The starting design is a helical minibinder of 92 residues that sits against a mostly helical surface of its target, a GatB/YqeY domain-containing protein. Every structure and outcome here is a computed prediction, not an experimental measurement.

Target sequence: MSLEEKVMTEMKDAMKSKNEAALRSLRAIKAEIIKAKTEPGANGQVTAEGELKLLQKMVKQRRDSLEIFEQQQRTDLANKEKEEISVIEKFLPAQLDPSALKTALETIISQTGAGPADLGKVMGIATKQLAGQADGKAISAMVKSLLNP

Starting binder: SNVRRFFEIVEEVFEEARELYEDEGGPTEEQVKELLEEAKAVFLREFIARRKEELPPGDRERYLRELAEALEELAGLMEELRREIVREIRRQ

Computed backbone of the complex, before any changes:
């Protein structure tokens, strides 16, 4: 089931329950899907990797705004951002804690037989397999640590 | 300008929401308020993102001052715009 299909299903449920906060967030996701489909070269489609990237960007953008609104003591604006983040995160895979991230990366290194010179190879595989589940800088730091203990 | 960009976003948000409310004869007053709050959130996210790119990283106080000015400007427009949209809907 594509992100667009999941979002449309959730929009129907939110309309039935008159959940306006959910509707706002779901409409924002739909708008981003439409923009992604109309980009040059997209050919009217969004890949699964592209879906994860747009969701992560949406969350990051809202977390940036949330930080500013909290600093300005604008709790009203901050709460709106928190509500939207909560809805958007439901479409992201569960985030790996450091222990789970380490285990996943150790498996990749073992399966590829990677050594210290293979950072780029491991990063390519890890980024693809763990898309949406961990921050790229966290992956990079952990891979470097595991390859050069 | 901030005002012109905000009105463009308002138009986009209401157009995108049109399908949700057209079977009901348009949005209620409460729904108009929610759509305007959405437009404000979209504008502020865009404003924040653009300022991060345009200003030196260390010019945080100017950035926050410009944000506060934009928020105050929008606050003065939001209620008037809500009334005008509701009035226009009721004429239909």
């Amino acid at each position: 089931m594509s992100l667009e299909e999941k979002v449309m299903t959730e929009m129907k449920d939110a309309m039935k329950s008159k959940n306006e906060a959910a509707l706002r967030s779901l409409r924002a996701i739909k708008a981003e899907i439409i923009k992604a489909k109309t980009e040059p070269g997209a050919n009217g489609q969004v890949t699964a990797e592209g879906e994860l990237k747009l969701l992560q960007k949406m969350v990051k953008q809202r977390r940036d705004s949330l930080e500013i609104f909290e600093q300005q003591q604008r709790t009203d604006l901050a709460n709106k951002e928190k509500e939207e983040i909560s809805v958007i995160e439901k479409f992201l895979p569960a985030q790996l804690d450091p222990s789970a991230l380490k285990t996943a990366l150790e498996t990749i290194i073992s399966q590829t037989g990677a050594g210290p010179a293979d950072l780029g190879k491991v990063m390519g595989i890890a980024t693809k397999q763990l898309a949406g589940q961990a921050d790229g800088k966290a992956i990079s730091a952990m891979v470097k640590s595991l390859l050069n203990p | 300008s901030n005002v012109r960009r905000f009105f463009e976003i308002v138009e986009e948000v209401f157009e995108e929401a049109r399908e949700l409310y057209e079977d009901e004869g348009g949005p209620t007053e409460e729904q108009v308020k929610e759509l305007l709050e959405e437009a404000k959130a979209v504008f502020l996210r865009e404003f924040i993102a653009r300022r991060k790119e345009e200003l030196p990283p260390g010019d945080r106080e100017r950035y926050l001052r410009e944000l506060a000015e934009a928020l105050e400007e929008l606050a003065g427009l939001m209620e008037e715009l809500r009334r005008e949209i509701v009035r226009e809907i009721r004429r239909q």

The binder's helix 2 supplies much of the interface. Its E34, E38, R45 and K52 form salt bridges, while its L44 and I48 rest on a hydrophobic patch made of target I68, F69 and L77. Helix 3 reaches the same patch through binder Y63 and L71, and helix 1 meets target M11, M15 and R27. Each round mutates the parent sequence, meaning the best design so far, and is compared with it.

## Round 1: K40Y and R45N

In helix 2, binder K40 lies near the like-charged target R74. Binder R45 leans on target R62 and forms salt bridges with target E81 and E84. The binder is changed by K40Y and R45N, and what follows for predicted binding is severe impairment. The variant cannot be placed reliably. Lost salt bridges are a plausible cause, but the two mutations are not separated.

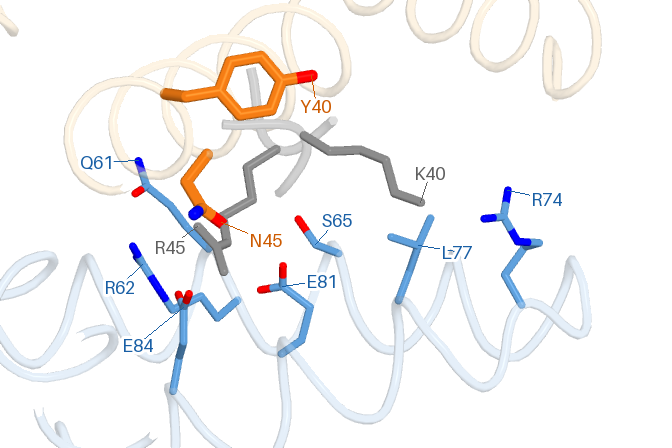
R45N and K40Y near target R62, R74, E81 and E84, with old side chains gray, new ones orange and target residues blue. In every panel, a dashed line is a polar contact in that particular model; the discussion ignores those that don't recur across predictions.

## Round 2: A41N

Binder A41, in helix 2, only grazes target E81. As far as predicted binding goes, A41N is detrimental. No dependable pose emerges, so we can only suspect that a larger, polar side chain fits poorly here.

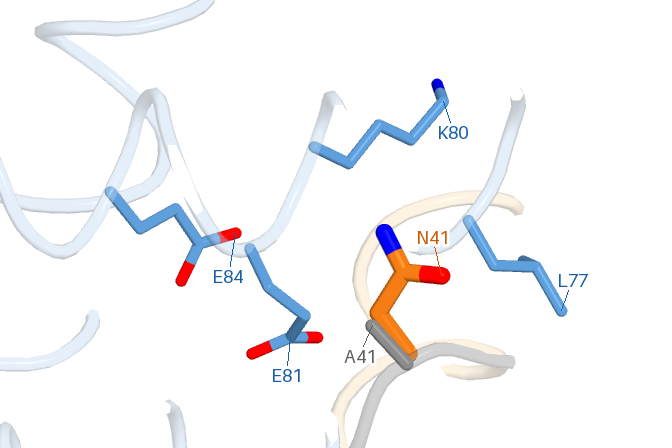
A41N beside target L77, K80, E81 and E84.

## Round 3: K40R and L71I

Binder K40 neighbors target R74, and binder L71 in helix 3 rests on target L77. K40R with L71I brings a predicted improvement, and both enter the parent sequence. Binder R40 remains near target R74 but also reaches target L77, which I71 still touches. The longer arginine may cover that leucine better, though either mutation could be responsible.

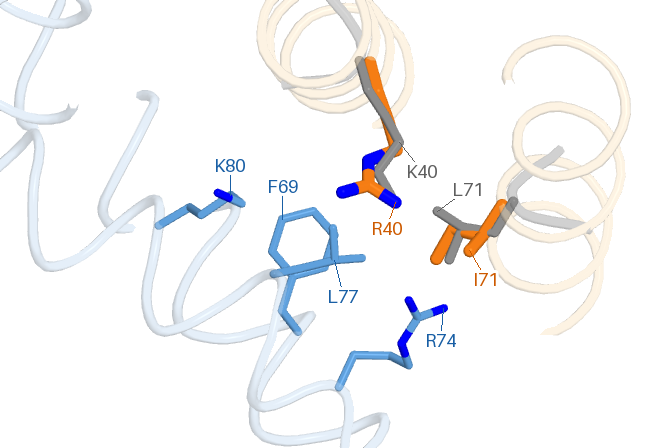
L71I and K40R with target F69, R74, L77 and K80.

## Round 4: E38I and R45N

Binder E38 lies against target R24 and pairs with target R27, while binder R45 pairs with target E81 and E84. The binder is changed by E38I and R45N. What follows is a large drop in predicted binding, with no trustworthy pose. Stripping both charges from helix 2 probably costs it important anchoring.

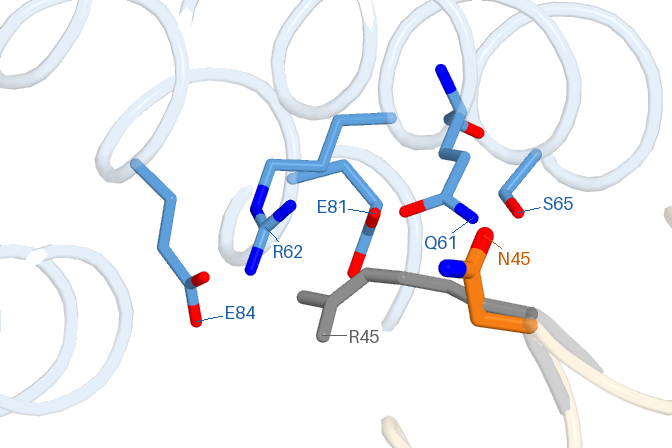
R45N, with the variant laid onto the parent's pose, near target R62, E81 and E84.

## Round 5: S1D and R60L

Binder S1, at the chain's tip, has no consistent target contact, whereas binder R60 in helix 3 hydrogen-bonds to target Q71. For modelled binding, S1D with R60L is detrimental. L60 loses the hydrogen bond and binder Y63 leaves target I68, although binder R45 gains contact with target Q61. Loosening of helix 3 may matter, but neither mutation can be blamed individually.

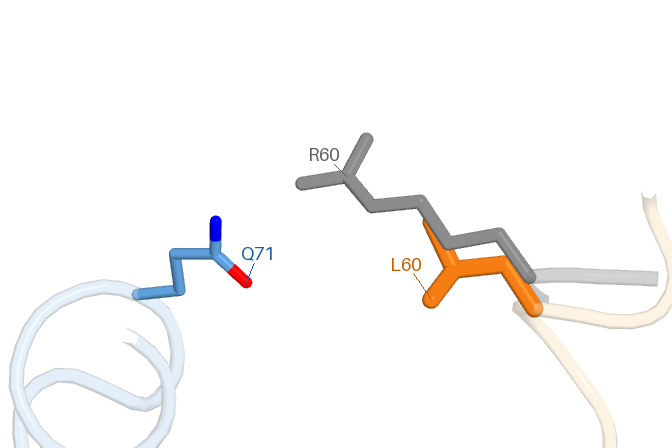
R60L beside target Q71.

## Round 6: R40V

Binder R40 lies across target L77, close to target R74. The prediction for R40V is impaired binding. Valine makes no steady contact, and binder L64 loses its packing against target Q72, while helix 1 picks up target R27 and K30. Reach therefore seems to matter more at position 40 than relief from a nearby like charge.

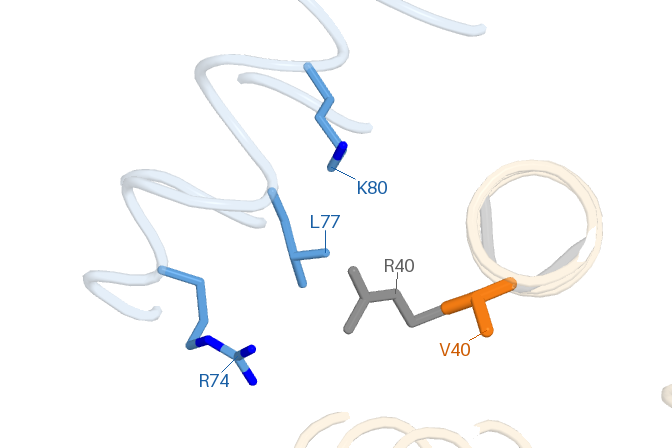
R40V with target R74, L77 and K80.

## Round 7: R60T

Binder R60 hydrogen-bonds to target Q71. The binder is changed by R60T, and what follows for computed binding is essentially no net effect, so the parent sequence stays. Threonine has no steady hold on the target. The hydrogen bond thus looks dispensable, and its loss alone is unlikely to explain round 5.

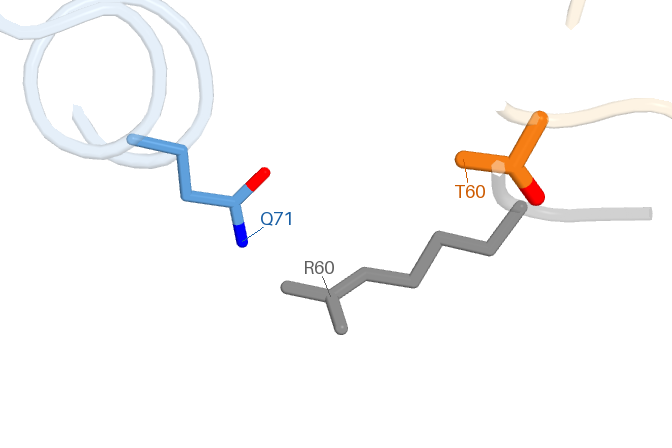
R60T beside target Q71.

## Round 8: L67V

Binder L67, in helix 3, touches target I68. As far as predicted binding goes, L67V is beneficial, and it is carried forward. Valine keeps that contact. Binder L64 now meets target I68 and trades its packing against target Q72 for a backbone hydrogen bond, while binder I71 reaches target F69. Binder E34 lets go of target E20 and R24. A smaller side chain may let helix 3 settle closer, outweighing that loss.

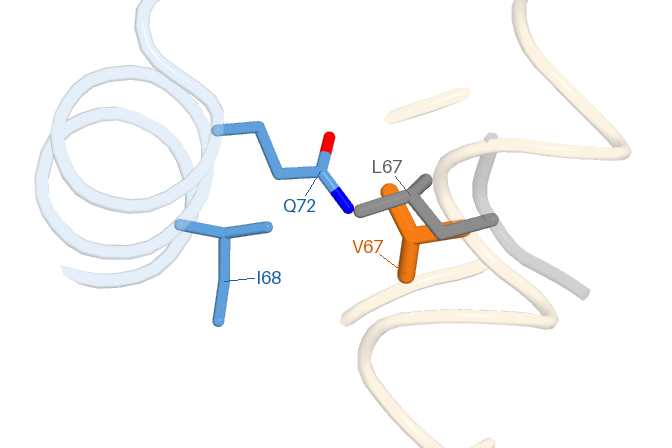
L67V with target I68 and Q72.

## Round 9: L35G

Binder L35, in helix 2, just brushes target R27. L35G gives a predicted impairment. Glycine makes no lasting contact, although binder L20 gains target M15 and binder R60 pairs with target E67. These contacts do not explain the result; glycine may instead destabilize the helix.

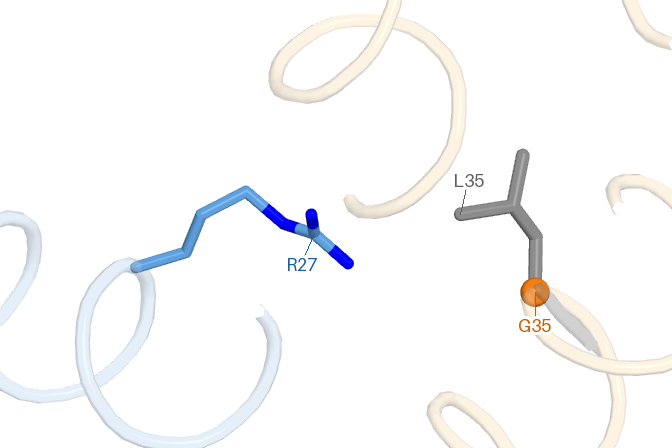
L35G near target R27.

## Round 10: A17K

Binder A17, in helix 1, sits against target R27. After the change A17K, expected binding is about the same, and the mutation is not kept. Lysine still touches R27 despite their shared charge, and binder R60 gains a salt bridge to target E67. Perhaps the flexible lysine can keep the repulsion small.

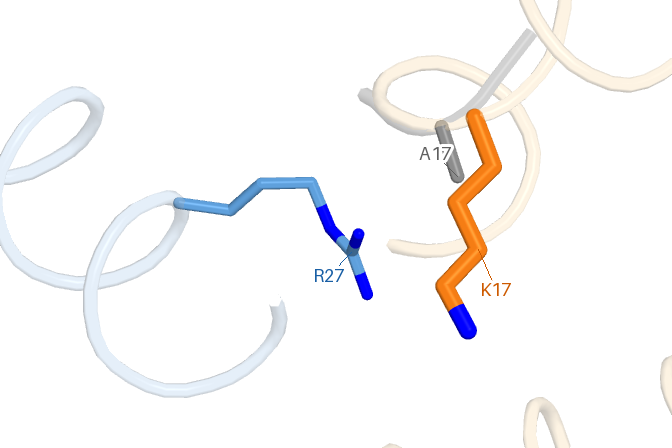
A17K beside target R27.

## Round 11: Y63L

Binder Y63, in helix 3, rests on target I68. For computed binding, Y63L is beneficial, and it joins the parent sequence. Leucine keeps the I68 contact and binder R60 pairs with target E67, while binder I48 and I71 withdraw from target F69. That salt bridge also appeared in rounds 9 and 10 without a gain, so a better aliphatic fit against I68 seems the likelier reason.

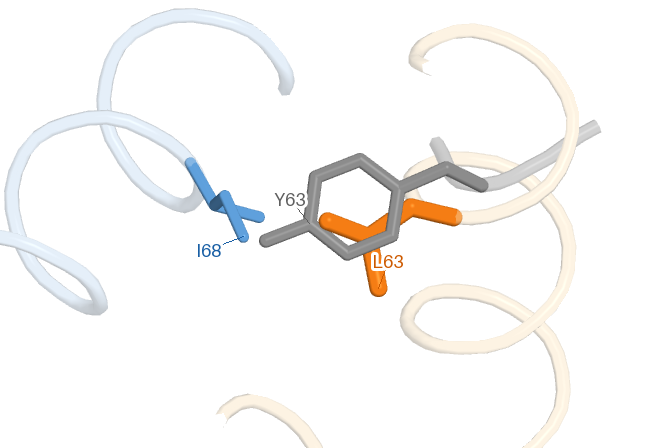
Y63L beside target I68.

## Round 12: R45M

Binder R45 lies along target R62 and bridges to target E81 and E84. The prediction for R45M is severe impairment. Methionine still touches R62 but cannot form the salt bridges, and new contacts with target R24, D76 and L77 do not compensate. This single mutation suggests that position 45 needs positive charge as well as length.

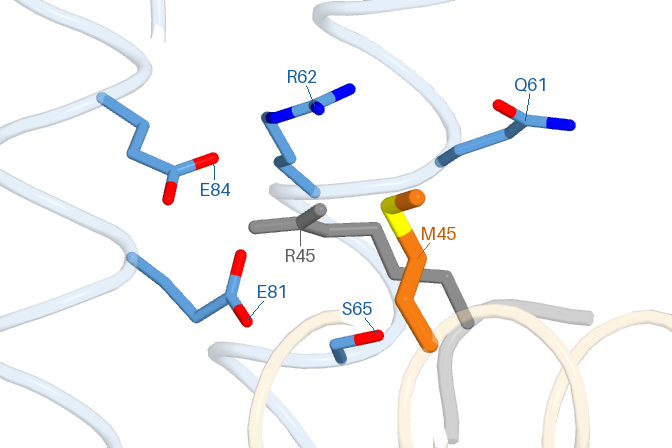
R45M among target R62, S65, E81 and E84.

## Round 13: L44P and L63V

Binder L44 contacts target F69, and binder L63 contacts target I68. The binder is changed by L44P and L63V. What follows is a large loss of predicted binding, and the pose becomes uncertain. Proline lacks the backbone NH that a helix needs and probably disrupts helix 2, though the shorter valine may contribute.

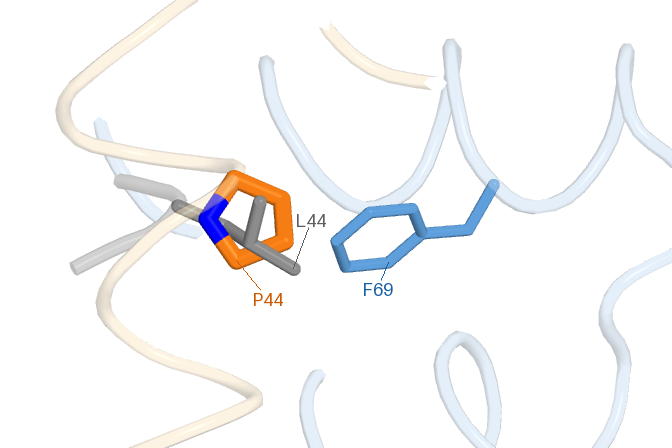
L44P, with the variant laid onto the parent's pose, near target F69.

## Round 14: R45E

Binder R45 pairs with the acidic target residues E81 and E84. As far as modelled binding goes, R45E is strongly detrimental. Glutamate touches target R62 and hydrogen-bonds to target S65, but puts negative charge against E81. Binder E38 also loses its bridge to target R27. As with methionine, the missing positive charge is the likely cause.

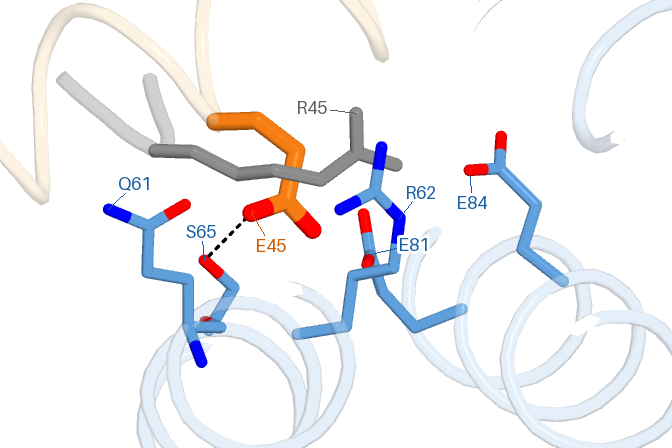
R45E among target R62, S65, E81 and E84.

## Round 15: E19F and A68E

Binder E19 in helix 1 skims target K30, and binder A68 in helix 3 skims target Q72. E19F with A68E is a predicted wash, and neither is kept. F19 nestles against target M11, M15 and R27, binder E16 pairs with R27, and E68 stays marginal. The added contacts may be worth little, or the mutations may offset each other.

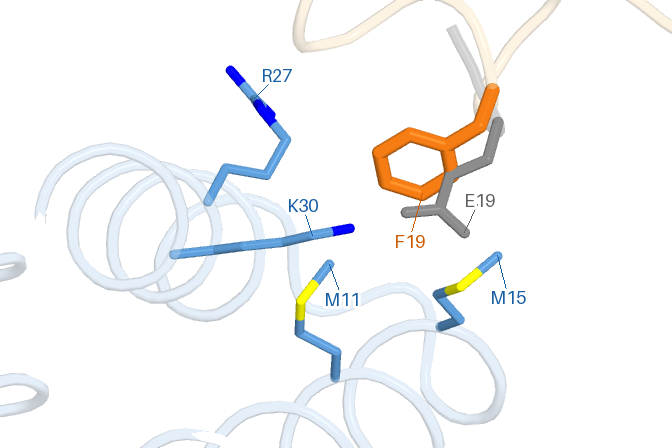
E19F with target M11, M15, R27 and K30.

## Round 16: A17D and E19Y

Binder A17 touches target R27, while binder E19 scarcely reaches target K30. The binder is changed by A17D and E19Y, and predicted binding is impaired. D17 forms a salt bridge with R27, and Y19 hydrogen-bonds to that arginine and touches target M15. Binder E38 loses R27 and sits near the like-charged target E84. The new residues may be drawing R27 away from a more useful partner.

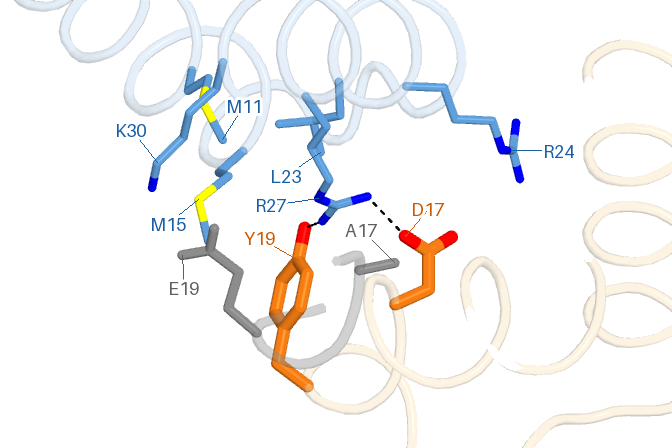
E19Y and A17D near target M15, R24, R27 and K30.

## Round 17: K52L

Binder K52, in helix 2, pairs with target D64 but also lies near target K60. For expected binding, K52L is neutral, and the parent sequence is unchanged. Leucine rests against D64, and contacts form elsewhere with target I68, F69 and Q71. Extra packing and reduced repulsion may balance the lost salt bridge.

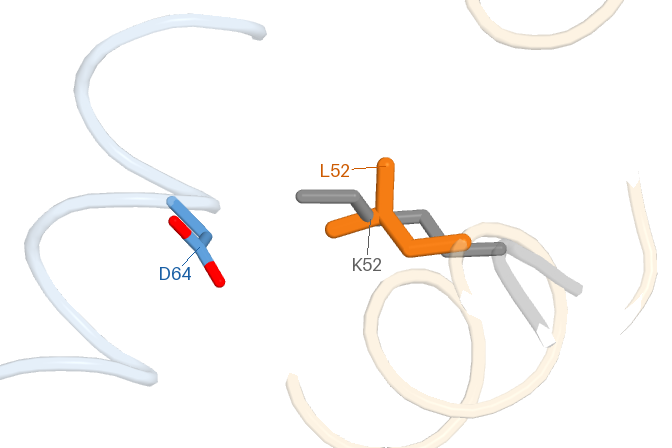
K52L beside target D64.

## What the target wants

The highest-ranked variant is that of round 11, carrying K40R, Y63L, L67V and L71I. It is predicted to bind far better than the starting design, with a confidently modelled interface.

Final binder: SNVRRFFEIVEEVFEEARELYEDEGGPTEEQVKELLEEARAVFLREFIARRKEELPPGDRERLLREVAEAIEELAGLMEELRREIVREIRRQ

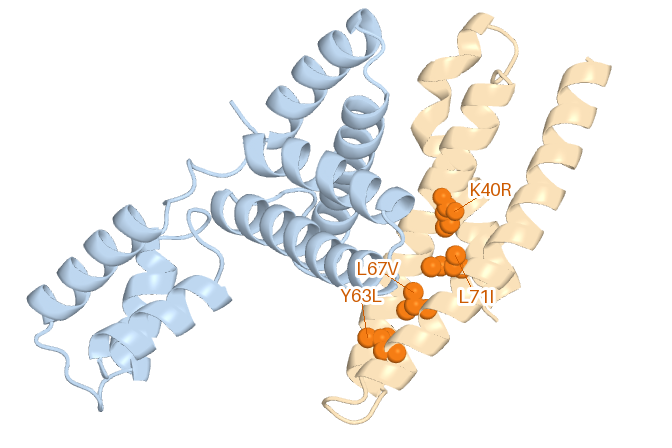
The final complex, with the target pale blue, the binder pale orange and the side chains that differ from the start as orange spheres.

The predictions most clearly favor arginine at binder position 45, facing target E81 and E84. Every variant that replaces it ranks far worse. They also favor arginine over valine at binder position 40, where the longer chain reaches target L77. Both arginines sit near positive target residues, so a nearby like charge is not reason enough to remove a side chain. Binder E38, paired with target R27, looks worth keeping, although it is never mutated alone.

On the target's I68, F69 and L77 patch, the favored binder side chains are aliphatic: L44 and I48 from helix 2, and L63, L64, V67 and I71 from helix 3. Modest size suits target I68, with leucine preferred to tyrosine at binder position 63 and valine to leucine at 67.

Binder positions 52 and 60 tolerate leucine and threonine respectively, and variants that add helix 1 contacts bring no predicted gain. The predictions argue against glycine or proline within helix 2, asparagine in place of the small binder A41 and, more tentatively, side chains that compete with binder E38 for target R27.